# Redesigning a minibinder for a SEC-C motif

The target is a SEC-C motif from Hyphomicrobiales.

Target sequence: MNCVCGSGKTYDDCCGPLLARTRSAASPEALMRSRYAAYALKDFDYIVETTDPERRDLFDHDVNRAWMEESDFLELRVLGSSEKGSRGTVEFIARFRRGGGPEQSHHERSQFRKARGRWYFSEGEAVD

Starting binder: KFKFNFQYAYLKSILKEGKGGEAAKAIFSLLREKIKNAKSKRQKEHYESVLNFFIEEDKKRRQ

Predicted structure:
């Protein structure tokens, strides 16, 4: 079955091992794809665990949990990614629908940080 | 400075779907409560920035 992250790979060959915590993401893009899959599959703990430890105090548990639980995540399109040392960037468009409402999209350029051999989501900025 | 991102797309969705200003009012009340209960200056400033972002979004929506 194709992975919900839109990579074209099967779940088991893409995000599956990451969500199972048997492997860590090898790149910022792999991490971002796995976080999208985690939202779609309602694995909130994975989102917390992959959020930059130095910024977790700014992570809004209530808002993100509600979004995860109340939404259908329809499509992820990765527009590009880059990696420079311990920093990475991924630009993407995520499509979702809240409840039975209209389909919406979110375009973002997200920043990632590698620490102790693991990639973390650090912060993002919407692209208008 | 606050950068709107994936984390707050949910609140933007609620604002976009709301009518009569009730959604905006609910979002502002939620964020003001978070500001009041913030555990650090860093958290407080973060939530203040989020509130300001949504105040500006509400103004744009109403134009």
């Amino acid at each position: 079955m194709n992975c919900v992250c839109g990579s074209g790979k099967t779940y088991d060959d893409c995000c599956g091992p990451l969500l199972a915590r048997t492997r860590s993401a090898a790149s910022p893009e792999a991490l971002m794809r796995s976080r999208y899959a985690a939202y779609a599959l309602k694995d909130f703990d994975y989102i917390v665990e992959t959020t930059d430890p130095e910024r977790r105090d700014l992570f809004d548990h209530d808002v993100n949990r509600a979004w995860m639980e109340e939404s259908d995540f329809l499509e992820l399109r990765v527009l590009g990614s880059s990696e420079k040392g311990s920093r990475g960037t991924v630009e993407f468009i995520a499509r979702f629908r809240r409840g039975g409402g209209p389909e919406q999209s979110h375009h973002e350029r997200s920043q990632f940080r590698k620490a102790r051999g693991r990639w973390y989501f650090s912060e993002g900025e919407a692209v208008d | 400075k606050f950068k709107f991102n994936f984390q707050y797309a949910y609140l933007k969705s609620i604002l976009k779907e709301g009518k009569g200003g009730e959604a905006a009012k609910a979002i502002f009340s939620l964020l003001r409560e978070k500001i009041k209960n913030a555990k650090s200056k860093r958290q407080k400033e973060h939530y203040e920035s989020v509130l300001n972002f949504f105040i500006e979004e509400d103004k744009k929506r109403r134009q």

Every structure and binding outcome here comes from computation, and none has been measured.

## Step 1: S13D+K16E

In the binder's first helix, S13 touches target F96 and hydrogen-bonds to R98, while K16 only grazes Q104. What do acids do here?

Prediction: Affinity stays about level, and the starting design remains the template. D13 forms a salt bridge with target R98 and a hydrogen bond to Q104, but binder E17 loses its own bond to Q104, so the gain may be offset.

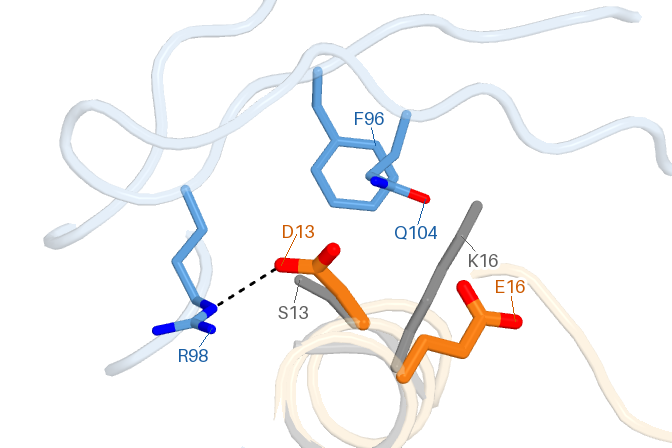
S13D+K16E near target F96, R98 and Q104, with old side chains in gray, new ones in orange and target residues in blue. Here and below, any dashes link polar atoms that lie close in one sampled model; a bond that most other predictions lack is treated as absent in the text.

## Step 2: F6L+K34L

F6, in the binder's N-terminal loop, sits against target Y39, W67, F92 and H106. K34, in helix 2, forms salt bridges with target D60 and D62. Can leucine stand in for both?

Prediction: The pair is expected to reduce affinity and is dropped. L6 loses target Y39 and F92, and L34 cannot pair with the acids. Either the poorer aromatic packing or the missing charge could be responsible.

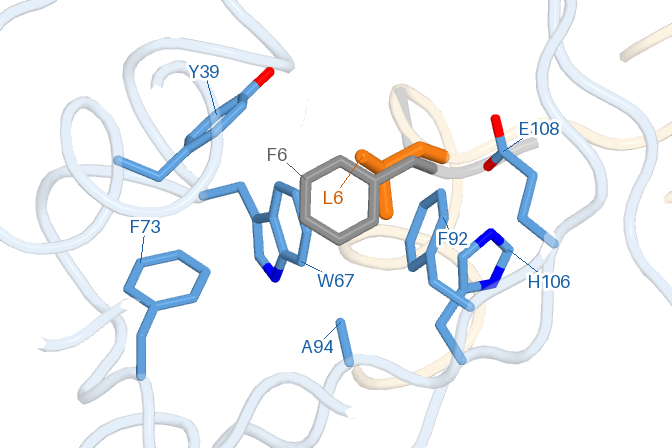
F6L with target Y39, W67, F73, F92, A94, H106 and E108.

## Step 3: F4H+S13H

Binder loop residue F4 rests on target H106 and A126, bonding backbone to backbone with the latter. S13 meets target F96 and R98. How do histidines fare?

Prediction: Little changes in expected affinity, so the template stays. H4 shifts its backbone bond to target G124, and H13 exchanges R98 for Q104 and S105. The contacts seem rearranged more than improved.

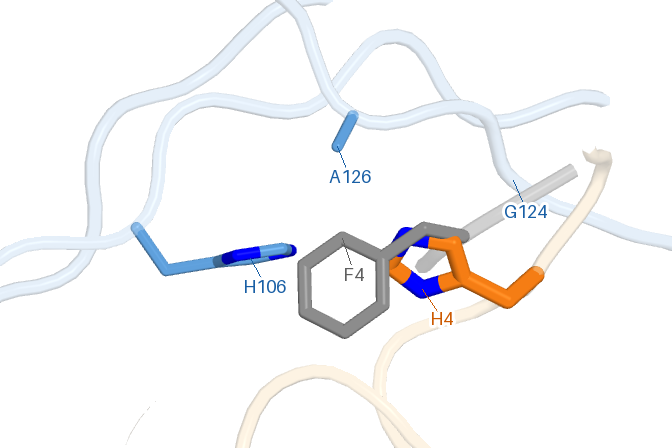
F4H with target H106, G124 and A126.

## Step 4: F4W+L30M+H46Q

Besides F4 on target H106 and A126, this step alters binder L30, which brushes V63 from helix 2, and H46, which leans on L58 from helix 3. What follows?

Prediction: Affinity holds roughly steady, and the template is unchanged. Q46 still meets target L58, while W4 and M30 have no lasting target contact. F4's contacts may therefore be dispensable.

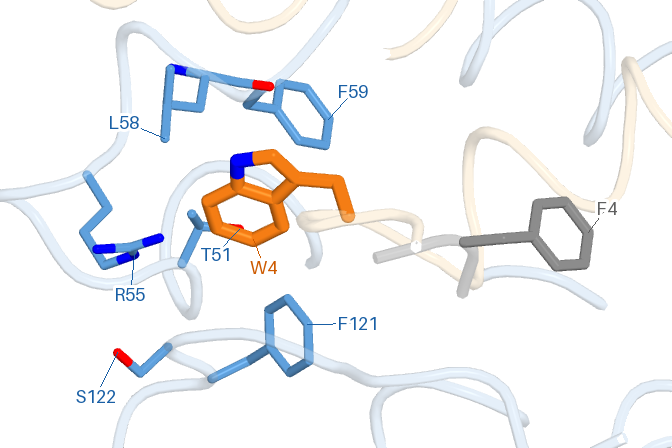
F4W, with the old binder laid onto the new pose, and target T51, R55, L58, F59, F121 and S122.

## Step 5: Y8K+Y10W

Binder Y8 lies against target D60. Y10, in helix 1, contacts target V63, A66, W67 and R98 and hydrogen-bonds to E70. How do a lysine and a larger ring fit?

Prediction: Expected affinity falls sharply, and both changes are discarded. The binder has no reliable modelled placement, so contacts cannot explain the result. Tryptophan might crowd the site, but Y8K could equally be the cause.

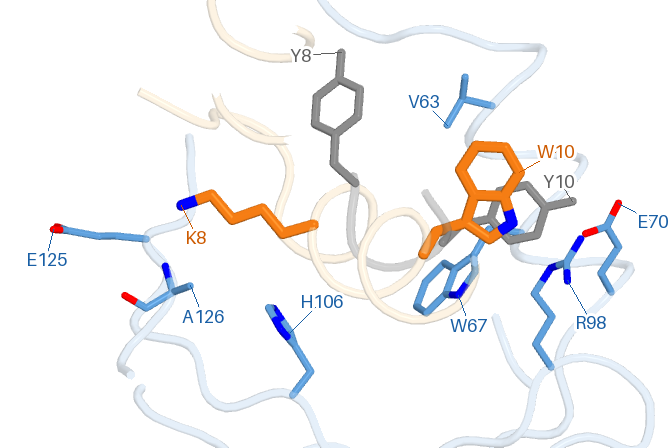
Y10W and Y8K with target V63, W67, E70, R98, H106, E125 and A126.

## Step 6: I14M+R42Y+Q43N

Binder I14 touches target R98. In helix 3, R42 forms a salt bridge with target D57, bonds to the E54 backbone and lies near R55, a like charge. Q43 bonds to the D57 backbone. What happens when all three change?

Prediction: The combination is expected to hurt, so the template stands. M14 keeps target R98, Y42 bonds to R55 and E123, and N43 bonds to D57. These bonds may not repay the lost salt bridge.

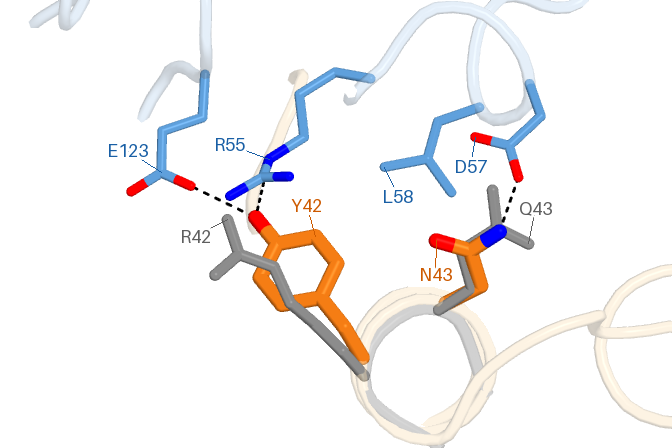
R42Y and Q43N, with the old binder laid onto the new pose, and target R55, D57, L58 and E123.

## Step 7: F4Y+L11P

Binder F4 contacts target H106 and A126, and L11 contacts V63 from helix 1. What do tyrosine and proline bring?

Prediction: Affinity is expected to fall, and neither change is kept. Both new residues retain their partners, though binder Q7 loses a hydrogen bond to target N64. Since position 4 has tolerated other rings, the likelier culprit is proline, which tends to disrupt helices.

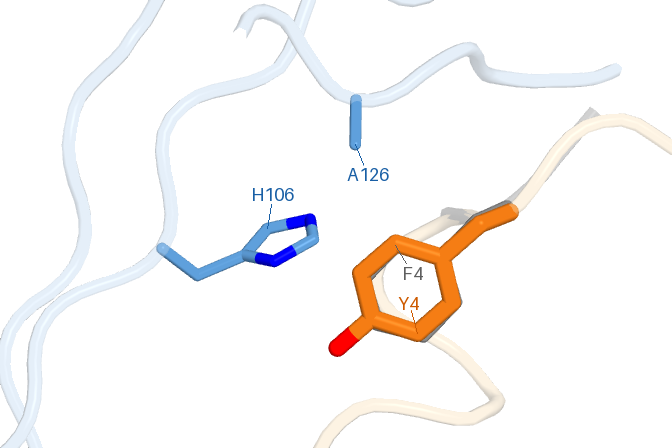
F4Y with target H106 and A126.

## Step 8: Q7Y+Q43Y

In the binder's loop, Q7 nestles against target F59 and D60, bonding to N64 and the D60 backbone. Q43 bonds to the target's D57 backbone. Can tyrosines take over?

Prediction: A large loss of affinity is expected, and the template stays. No dependable pose emerges. Bulky rings may fit poorly where flexible amides sat, but the cause is unresolved.

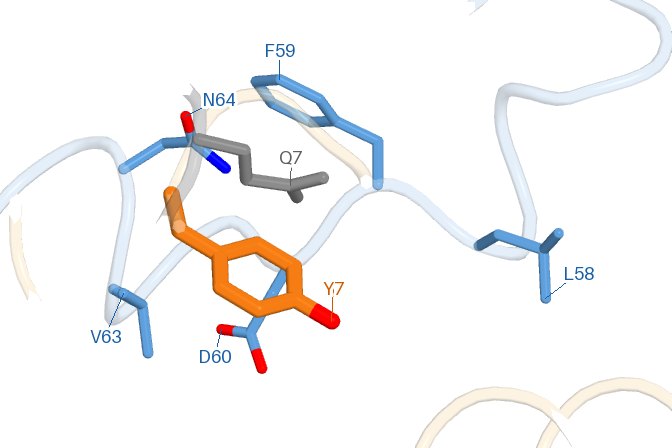
Q7Y with target L58, F59, D60, V63 and N64.

## Step 9: N5P+Q7P+Y10P

Binder N5 touches target G124, Q7 bonds to D60 and N64, and Y10 spans V63 to E70 and reaches R98. How does this stretch respond to prolines?

Prediction: They are expected to reduce affinity and are set aside. P5 makes only glancing contact, P7 keeps just target N64, and P10 just W67. Proline's short ring and constrained backbone probably cannot reproduce the old fit.

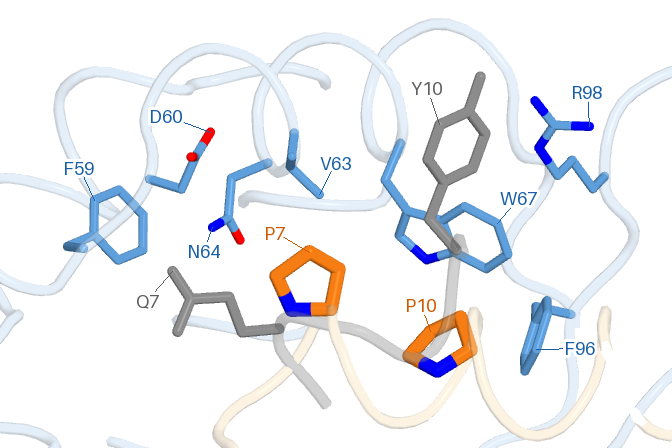
Q7P and Y10P with target F59, D60, V63, N64, W67, F96 and R98.

## Step 10: A9V+H46F

A9, at the start of the binder's first helix, touches target W67, and H46 touches L58. What do more hydrophobic side chains do?

Prediction: Expected affinity rises, and this design becomes the template. V9 reaches target F96 and H106 as well as W67, plausibly filling space among their rings. F46 offers target L58 a nonpolar partner, and binder Y8 gains a hydrogen bond to D60. Either change may contribute.

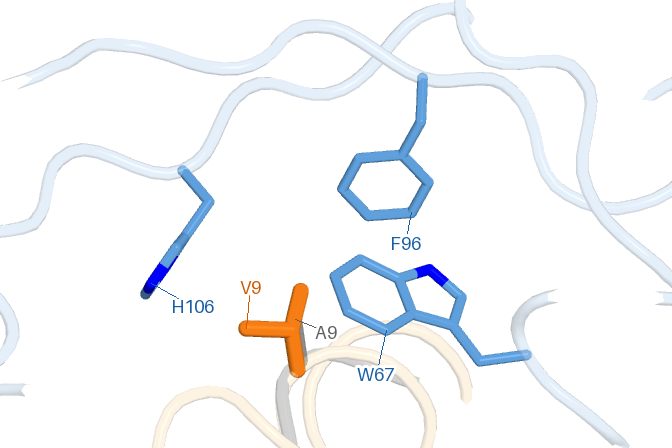
A9V with target W67, F96 and H106.

## Step 11: Q7H+K34H

Binder Q7 now bonds to target N64 and the backbones of L58 and D60, while K34 pairs with D60 and D62. Can histidine do these jobs?

Prediction: This pair is expected to hurt badly and is dropped. H7 keeps the bond to target N64 but neither backbone bond. H34 hydrogen-bonds to D60 without forming salt bridges. Being shorter and mostly uncharged, histidine is probably a poor substitute for lysine here.

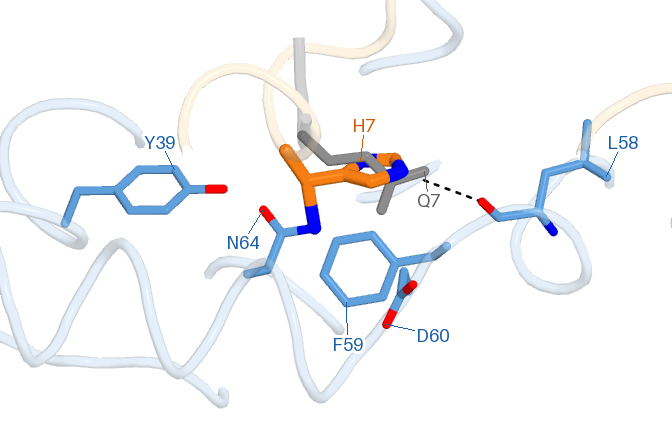
Q7H with target Y39, L58, F59, D60 and N64.

## Step 12: S13L+I27V+F28R

Binder S13 touches target F96 and bonds to R98 and Q104. I27 and F28, in helix 2, have no persistent target contact. What comes of replacing all three?

Prediction: The trio is expected to enhance affinity and forms the new template. L13 lies against target W67, F96, R98 and Q104, while V27 and R28 stay out of contact. Leucine's nonpolar packing is the likeliest reason, though indirect effects from helix 2 remain possible.

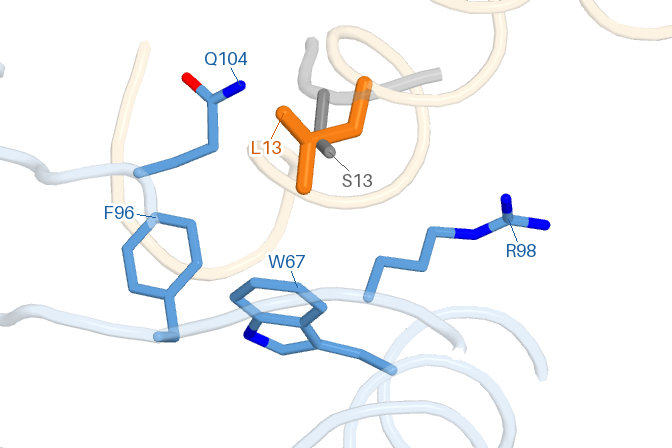
S13L with target W67, F96, R98 and Q104.

## Step 13: L13F+Y47F

Binder L13 meets target W67, F96, R98 and Q104, while Y47 skims D60 from helix 3. How does phenylalanine compare?

Prediction: Affinity is expected to decline, so the template stays. Both positions keep the same partners, leaving the drop unexplained by contacts. A rigid ring may fit position 13 less well, or Y47's hydroxyl may matter.

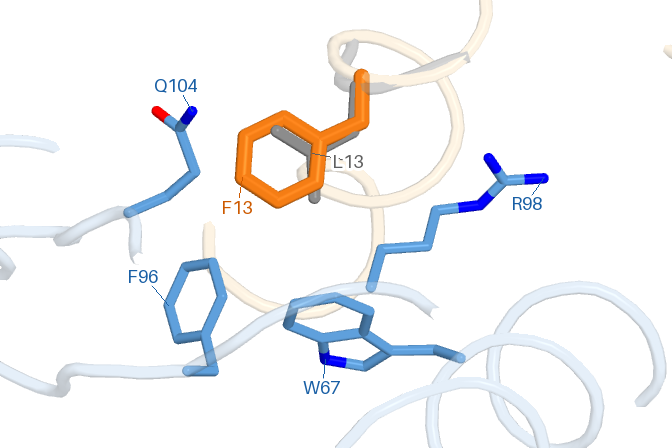
L13F with target W67, F96, R98 and Q104.

## Step 14: K3R+Q7N

Binder loop residue K3 forms a salt bridge with target E125, and Q7 bonds to N64 and the D60 backbone. Do these conservative changes matter?

Prediction: They are expected to reduce affinity and are not carried forward. R3 adds a salt bridge with target E123, but N7 loses F59 and both hydrogen bonds, and binder Y8 lets go of D60. The shorter amide may unsettle the loop's fit.

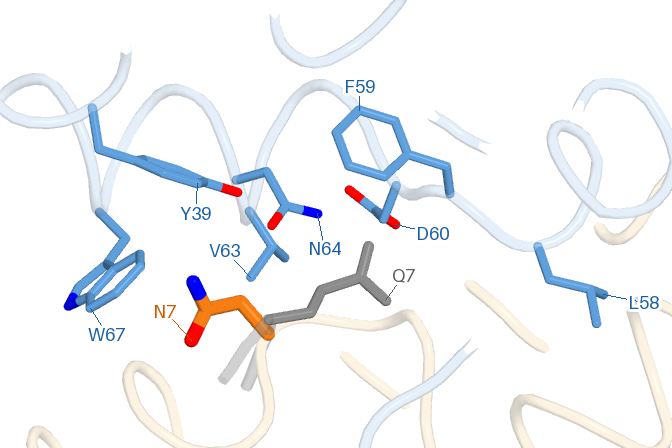
Q7N with target Y39, L58, F59, D60, V63, N64 and W67.

## Step 15: Q7N+L13F+K16F

Binder Q7 contacts target F59, D60 and N64, L13 sits by W67 and F96, and K16 now hydrogen-bonds to Q104. What does this combination do?

Prediction: Expected affinity drops steeply, leaving the template in place. N7 bonds to target Y39 but loses D60, F13 loses W67, and F16 has no stable contact. Q7N and L13F each appeared in an earlier decline, so their costs may add up.

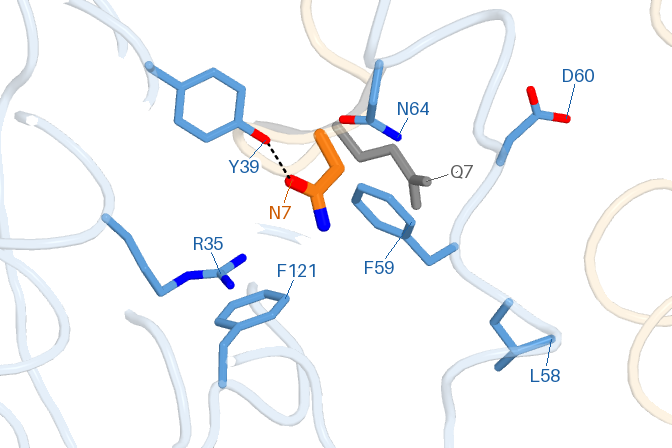
Q7N with target R35, Y39, L58, F59, D60, N64 and F121.

## Step 16: V9L+Y10R

Binder V9 sits among target W67, F96 and H106. Y10 hydrogen-bonds to target E70 and touches V63, A66, W67 and R98. How do leucine and arginine fare?

Prediction: Together they are expected to help, and the template takes both. L9 keeps the same partners, perhaps filling the space better. R10 lies along target A66 and W67 and forms a salt bridge with E70, which may outweigh repulsion from nearby R98. Binder Q7 loses its hydrogen bonds, so those appear not to be essential.

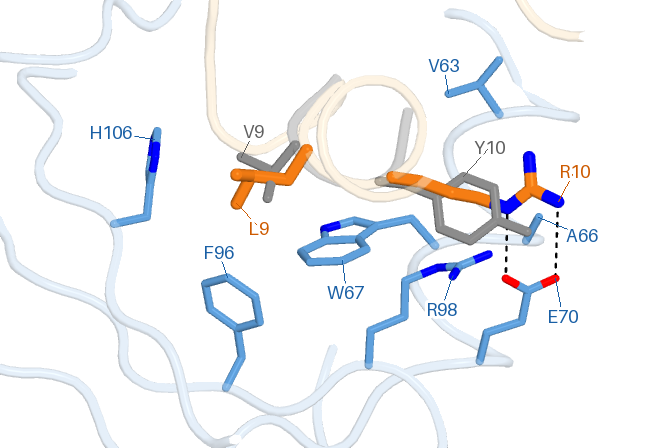
Y10R and V9L with target V63, A66, W67, E70, F96, R98 and H106.

## Step 17: F6L+L13A+I14A

Binder F6 is now surrounded by target Y36, Y39, W67, F73, A94 and H106. L13 contacts target W67, F96 and R98, and I14 grazes R98. What happens with smaller side chains?

Prediction: Affinity is expected to fall a long way, and the changes are discarded. L6 keeps only target Y39 and W67 and loses the backbone hydrogen bonds, while both alanines make only faint contact. Lost nonpolar packing is the probable cause.

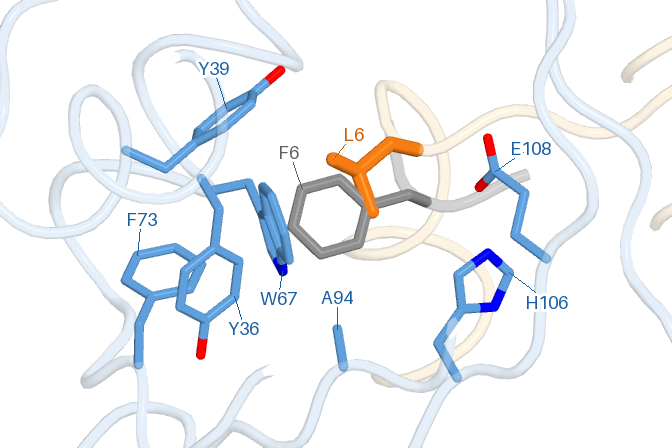
F6L with target Y36, Y39, W67, F73, A94, H106 and E108.

## The resulting design

The best design comes from step 16 and carries A9L+Y10R+S13L+I27V+F28R+H46F. Its interface is modelled with confidence, and its predicted affinity is far above that of the start.

Final binder: KFKFNFQYLRLKLILKEGKGGEAAKAVRSLLREKIKNAKSKRQKEFYESVLNFFIEEDKKRRQ

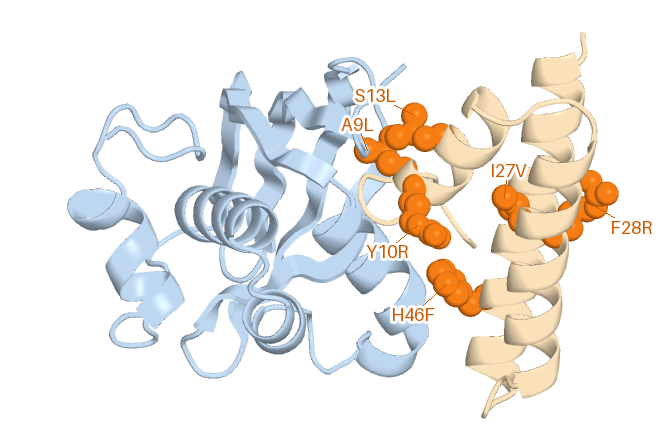
The whole final complex, with the target in pale blue, the binder in pale orange and side chains that differ from the start as orange spheres.

## What this target wants

The predictions favor a hydrophobic center built around target W67. Binder F6 fills a largely aromatic pocket and makes backbone hydrogen bonds to target W67, H106 and E108. Leucines at binder positions 9 and 13 cover target W67 and F96, and phenylalanine at 46 rests on L58.

Around that center, they favor complementary charges: binder R10 with target E70, K34 with D60 and D62, and R42 with D57. Binder K3 and E17 also pair with target E125 and R98. Glutamine is preferred at binder position 7, probably for its fit near target F59 and N64, since every design replacing it has lower predicted affinity. Position 4 seems more tolerant.

The predictions argue against shrinking F6, removing the charge at 34 or 42, putting phenylalanine or alanine at 13 or tryptophan at 10, and introducing prolines into the N-terminal loop or first helix. Because every step combines changes, each single-position preference remains an inference.